# Design review: a minibinder against HDDC2

The target is the 5'-deoxynucleotidase HDDC2 from Pterygota.

Target sequence: MAAGNCANLLEFLQLVGKLKNIKRTGWVLCHVEDPERIAGHMYRMGIMTFLLDDDKSFDKVRCLKLALVHDLAECIVGDITPCCGVAPEEKHRREDNAMQELAQLAGSCGTELYCLYKEYEEQKTPEAKLVKELDRFDMILQAFEYETVESRPHGLQEFFDSTAGKFSHPLITSLVAELNKQRSEFEKEYSVPK

Starting binder sequence: GASKEEMRRALVRYHDMDDDEKEELTLEEIQEYIDIMRQAREVALAEGDDSETARDYLRAVQDLEADAIARYRQKRAREEAQQ

Backbone model:
Amino acid sequence: MAAGNCANLLEFLQLVGKLKNIKRTGWVLCHVEDPERIAGHMYRMGIMTFLLDDDKSFDKVRCLKLALVHDLAECIVGDITPCCGVAPEEKHRREDNAMQELAQLAGSCGTELYCLYKEYEEQKTPEAKLVKELDRFDMILQAFEYETVESRPHGLQEFFDSTAGKFSHPLITSLVAELNKQRSEFEKEYSVPK
Amino acid sequence: GASKEEMRRALVRYHDMDDDEKEELTLEEIQEYIDIMRQAREVALAEGDDSETARDYLRAVQDLEADAIARYRQKRAREEAQQ
């Protein structure tokens, strides 16, 4: 086994490991005190795939892989400052280039990582579309958690507004309904005089 | 100028749009986002907070502003080429 292959694998792991420290921009924009890191978001999305029914219309393992891969490029694009005023097409090319670099470092499994990235970006397969719903749901769940921890009922309503009507999977719509119910109860409890 | 709540909502809305949604914006709509992003950057700088949280926020707003300016320039060039 070539030592250079292991050096590349180690570099790959070190780059991916940066996701444990990169804050999600949405929470930063809302002045959340301790914003979640990208890796935590991807981890909980992966866990959520275990909750999906074993429905032959999609592959749960594929969904898990998509959840863990969809934001990998952020370890390069989000950590390295791009040029200001970059056109949208060039921004996509830089994300694609980052994934190609990661794929090269990952060796024999690199093609799979790149293909999963492209599958998610294209949003054409049932699995990619479902993982997008998981991404949205994790976001509003995290928003509610921040509302409760920081005692700001409805303080992050814009995330709920931006995802309204974008859930179709039966389990996820049920989870959204339960989340909204708990959110309403939190608001009532917060407003009660002592 | 926009209130702090209006600025926050606009920043989050723009950040959450995908490329197709951003491509649907008119030049006027993109300019409105740019104006809000500039106001948000100016307010953050005027507060003078040098904490890590403040620097992270400033960087995030600057990134949104750069994206919106690039889209504005690209869209304007395409519309002018069609005339």

All structures and binding outcomes here are computed predictions, and none has been checked by experiment.

## 1. R9W/Y57L/A70H/Q74S

The starting binder is the first reference. On its helix 1, R9 grazes target E158. On helix 4, Y57 lies against target V28, L29 and H31, A70 against target G85 and V86, and Q74 touches target P88 and hydrogen-bonds to E89.

Predicted binding is much weaker. The model finds no reliable placement, so contacts cannot identify the cause.

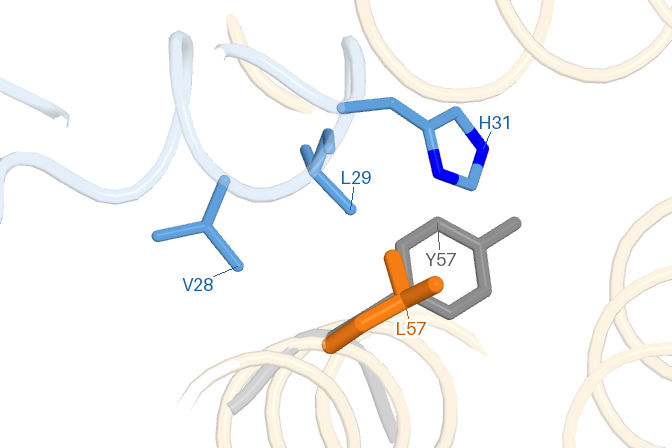
Y57L beside target V28, L29 and H31, with the old side chain gray, the new one orange and target residues blue. Dashes in these pictures mark polar contacts in a single prediction; the description keeps to bonds found in a majority of the models.

## 2. L11E/E21A/A60R/A70S

Binder L11 (helix 1) and A60 (helix 4) both rest on target L29. E21 (helix 2) forms a salt bridge with target K166, and A70 meets target G85 and V86.

The set is computed to be strongly unfavorable, with no dependable pose. Surrounding the nonpolar target L29 with charges is a plausible cause, though removing the salt bridge may also matter.

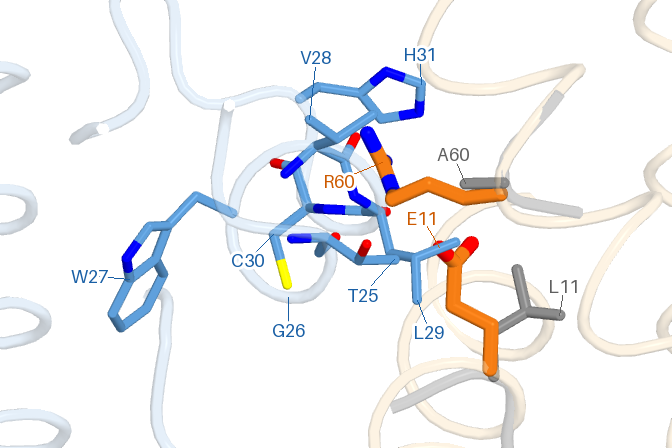
A60R and L11E, overlaid on the reference pose, with target T25 through H31.

## 3. R8L/E21D/Y57L/R71Q

Binder R8, on helix 1, touches target C30, hydrogen-bonds to the G155 backbone and pairs with E158, close to the target's like-charged R152. E21 pairs with target K166, Y57 covers target V28, L29 and H31, and R71 (helix 4) leans on target P88.

These mutations make predicted binding much weaker. L57 and Q71 keep their partners and binder R13 gains a salt bridge to target E158, but L8 and D21 only brush the target. Lost polar contacts and the smaller side chain at 57 could both contribute.

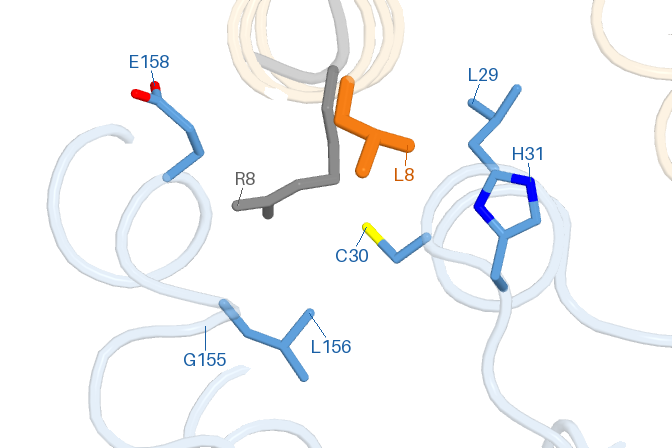
R8L with target L29, C30, H31, G155 and E158.

## 4. L11F/E21D/E23L/Y57R

Binder L11 and Y57 share target L29, with Y57 also reaching target V28 and H31. On helix 2, E21 pairs with target K166, while E23 has no stable partner.

Predicted binding is far weaker, and the binder's placement is uncertain. A bulkier residue at 11 and a charge at 57 may disturb the fit around target L29, but neither is tested alone.

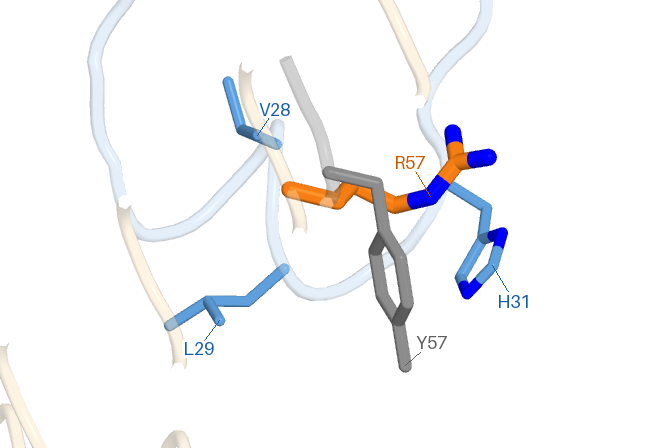
Y57R with target V28, L29 and H31.

## 5. L11I/E23I/E52W/A66M

Binder L11 touches target L29, and E23 makes no lasting contact. On helix 4, E52 forms a salt bridge with target K23 and A66 skims target C84 and G85.

The combination is computed to be highly unfavorable. I11 still meets target L29 and M66 reaches target C84, but I23 and W52 find no steady partner. Binder D19 loses its hydrogen bond to target H92, Y57 loses target V28, and A70 loses target G85. Such scattered losses suggest a shift of the whole binder.

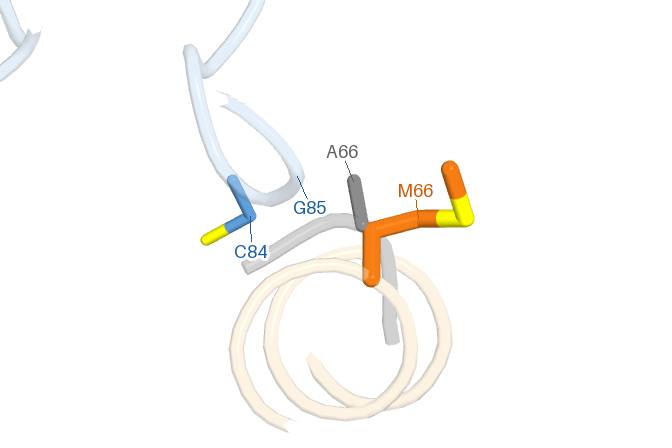
A66M next to target C84 and G85.

## 6. D18E

Binder D18 sits in the loop after helix 1, without a consistent target contact.

Predicted binding is essentially unchanged, and the starting binder remains the reference. The longer E18 forms salt bridges with target K132 and R136. The cost of desolvating and ordering these flexible side chains may cancel their attraction.

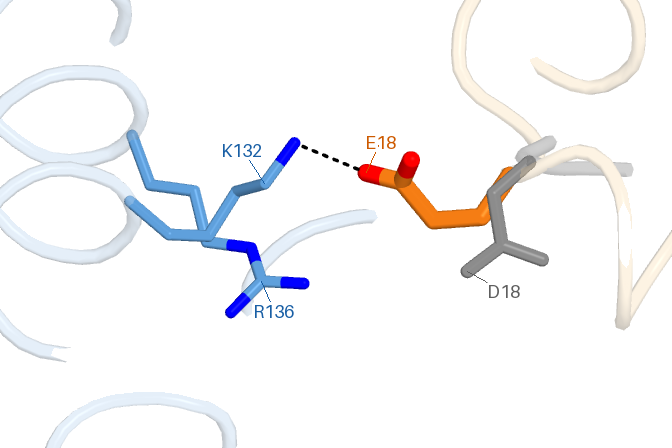
D18E with target K132 and R136.

## 7. R8E/D18E/R38A/Y57W

Binder R8 contacts target C30, G155 and E158, near the positive R152. D18 and R38 (helix 3) have no steady contacts, and Y57 lies on target V28, L29 and H31.

Predicted binding is much stronger, and all four mutations pass into the new reference. W57 keeps the tyrosine's partners and adds a hydrogen bond to the target L29 backbone. E8 hydrogen-bonds to target H31, E18 pairs with target R136, and A38 stays out of contact. Binder R13 gains a salt bridge to target E158, and D16 settles against target F159 and S162.

The indole's broad face and NH donor may help, as may relief of repulsion from target R152. Only D18E has been tried alone, and it was neutral, so no single mutation can take the credit.

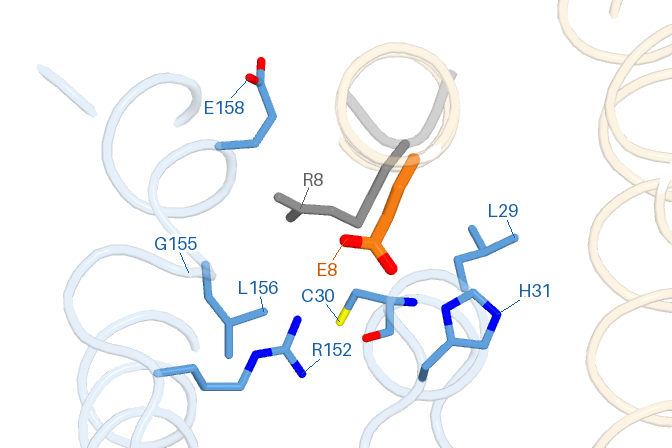
R8E among target C30, H31, R152, G155 and E158.

## 8. D63N

Binder D63, on helix 4, rests against target P82.

The mutation is computed to be neutral and is not kept. N63 holds the same contact, which apparently needs no charge. Binder R59 loses a hydrogen bond to the target I80 backbone and R78 a salt bridge to target E89, at no evident cost.

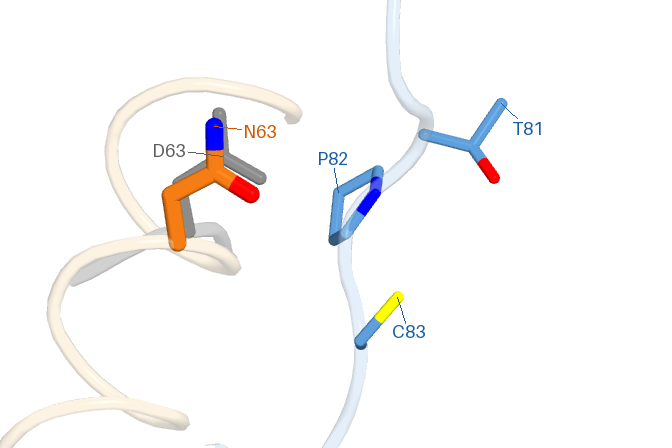
D63N beside target T81, P82 and C83.

## 9. D16L

Binder D16, on helix 1, lies against target F159 and S162 and hydrogen-bonds to the serine.

Predicted binding is stronger, making this design the reference. L16 gives up the hydrogen bond, keeps both neighbors and reaches target M139. Binder V12 now touches target L29, and H15 hydrogen-bonds to the target G26 backbone. Leucine probably suits the methionine and phenylalanine surface better than a carboxylate, which is costly to strip of water.

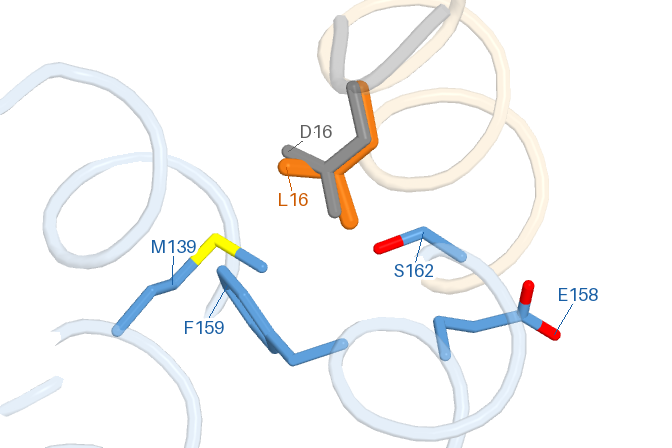
D16L with target M139, E158, F159 and S162.

## 10. L11M/A70I/R71K/R78H

Binder L11 contacts target L29. Along helix 4, A70 meets target G85 and V86, R71 meets target P88, and R78 has no persistent partner.

Predicted binding stays about level, so the reference stands. M11 only grazes target L29, I70 shifts to target P88 and E89, and K71 and H78 hold no steady contact. Binder E8 loses target C30 and R152, its partners in the reference. Other changes may compensate: V12 trades target L29 for C30, and L16 adds target E158.

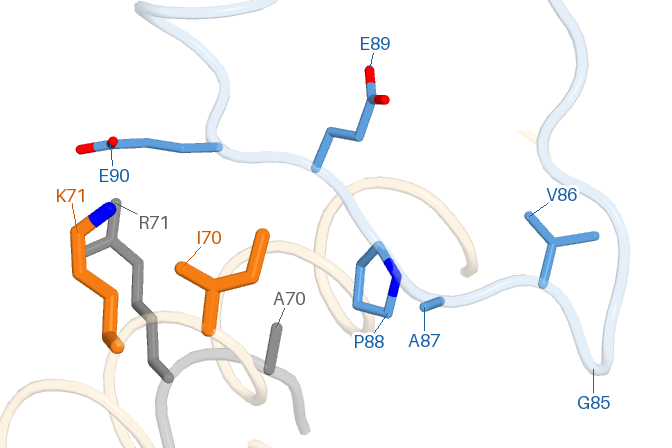
A70I and R71K along target G85 through E90.

## 11. L16H

Binder L16 sits against target M139, F159 and S162.

The mutation is computed to be unfavorable and is dropped. H16 retains target M139 and F159 but not S162. Binder E8 gains target H31 but loses its salt bridge to R152, and the V12 and H15 contacts gained in design 9 disappear. As with aspartate, a polar side chain here seems to seat helix 1 less well than leucine.

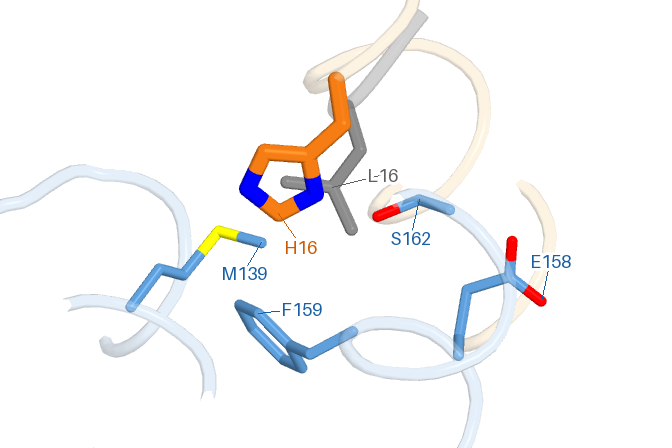
L16H with target M139, E158, F159 and S162.

## 12. A66K

Binder A66 makes only glancing contact with target C83, C84 and G85.

There is little change in predicted binding, and alanine stays. K66 hydrogen-bonds to the target P82 backbone and lies along C84, perhaps gaining only enough to pay for restraining a flexible lysine.

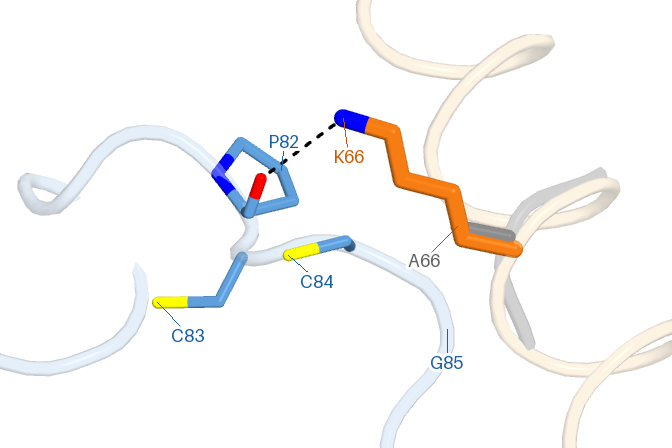
A66K beside target P82 through G85.

## 13. E8D/R9E/E52Q/A66M

Binder E8 touches target C30 and pairs with R152, while R9 rests on target E158. E52 now only brushes target K23, and A66 skims target C83 through G85.

The set is computed to be roughly neutral and is not adopted. D8 hydrogen-bonds to target H31, E9 sits against the like-charged target E158, Q52 is free, and M66 covers target P82, C84 and G85. Binder K4 gains a hydrogen bond to target H31 and V12 reaches target C30, while L11 leaves target L29. Gains and losses may offset each other.

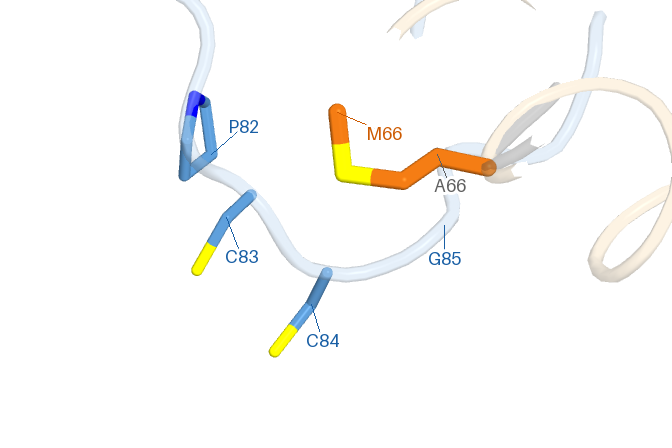
A66M beside target P82 through G85.

## 14. V12L/L16I/D19H/D56R

Binder V12 touches target L29, E158 and F159, and L16 touches target M139, F159 and S162. D19 (helix 2) hydrogen-bonds to target H92, and D56 (helix 4) pairs with target K23.

Predicted binding is much weaker than the reference's. L12 adds target C30, I16 exchanges target M139 for E158, and H19 leaves target H92 for faint contacts elsewhere. R56 touches target K23 and V28, putting like charges together. Binder D20 gains salt bridges to target R136 and K166, but E8 and L11 lose their partners. The charge reversal is a likely cost, though its effect is not isolated.

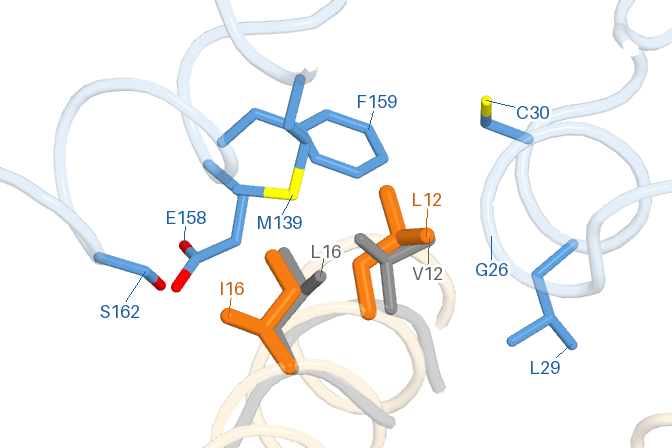
V12L and L16I with target L29, C30, M139, E158, F159 and S162.

## 15. A60V/A66L/A70Y/Q74K

All four positions lie on binder helix 4. A60 touches target L29, A66 grazes target C83 through G85, A70 meets target G85 and V86, and Q74 hydrogen-bonds to target E89.

Together the mutations are computed to be unfavorable. V60 adds target T25, L66 rests on target G85, Y70 spans target A87 through E89 with a hydrogen bond to the glutamate, and K74 pairs with that same residue. Binder H15 loses its hydrogen bond to target G26, so the added bulk may hinder close seating elsewhere.

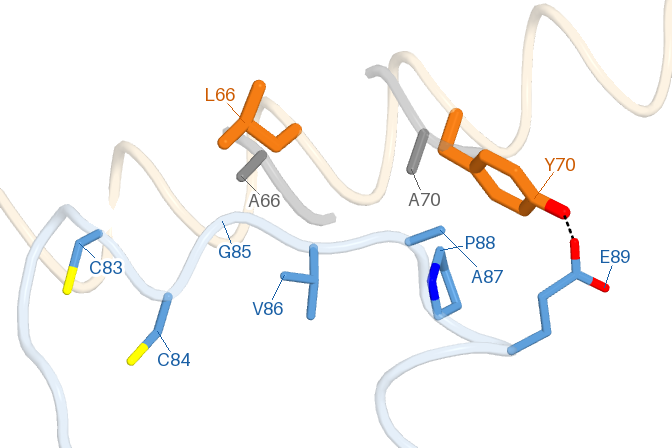
A70Y and A66L along target C83 through E89.

## What the predictions favor

The best design is design 9, which carries R8E/D16L/D18E/R38A/Y57W and has much stronger predicted binding than the start.

Final binder sequence: GASKEEMERALVRYHLMEDDEKEELTLEEIQEYIDIMAQAREVALAEGDDSETARDWLRAVQDLEADAIARYRQKRAREEAQQ

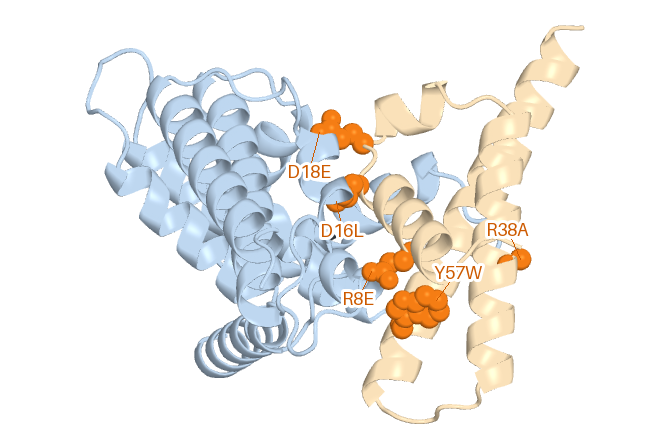
The final complex, with the target pale blue, the binder pale orange and side chains that differ from the start as orange spheres.

The predictions favor a largely nonpolar enclosure of target L29 by binder L11, V12, H15, W57, A60 and L64. They also favor leucine at 16, facing target M139 and F159, over aspartate or histidine; this is the only gain isolated by a single mutation. Tryptophan at 57 and an acidic residue at 8 are supported as part of a group.

Around this core, the preferred design sets acidic side chains against target bases: E8 with R152, E18 with R136, E21 with K166, D56 with K23 and D67 with K91. Binder R13 pairs with target E158, and D19 hydrogen-bonds to target H92. Binder positions 18, 63 and 66 tolerate the single changes tried, but extra contacts at 18 or 66 alone bring no predicted gain.

On the less direct evidence of combined mutations, the predictions argue against removing the aromatic ring at 57, placing charges around target L29, reversing the charge at 56, and enlarging the helix 4 alanines at 60, 66 and 70 together.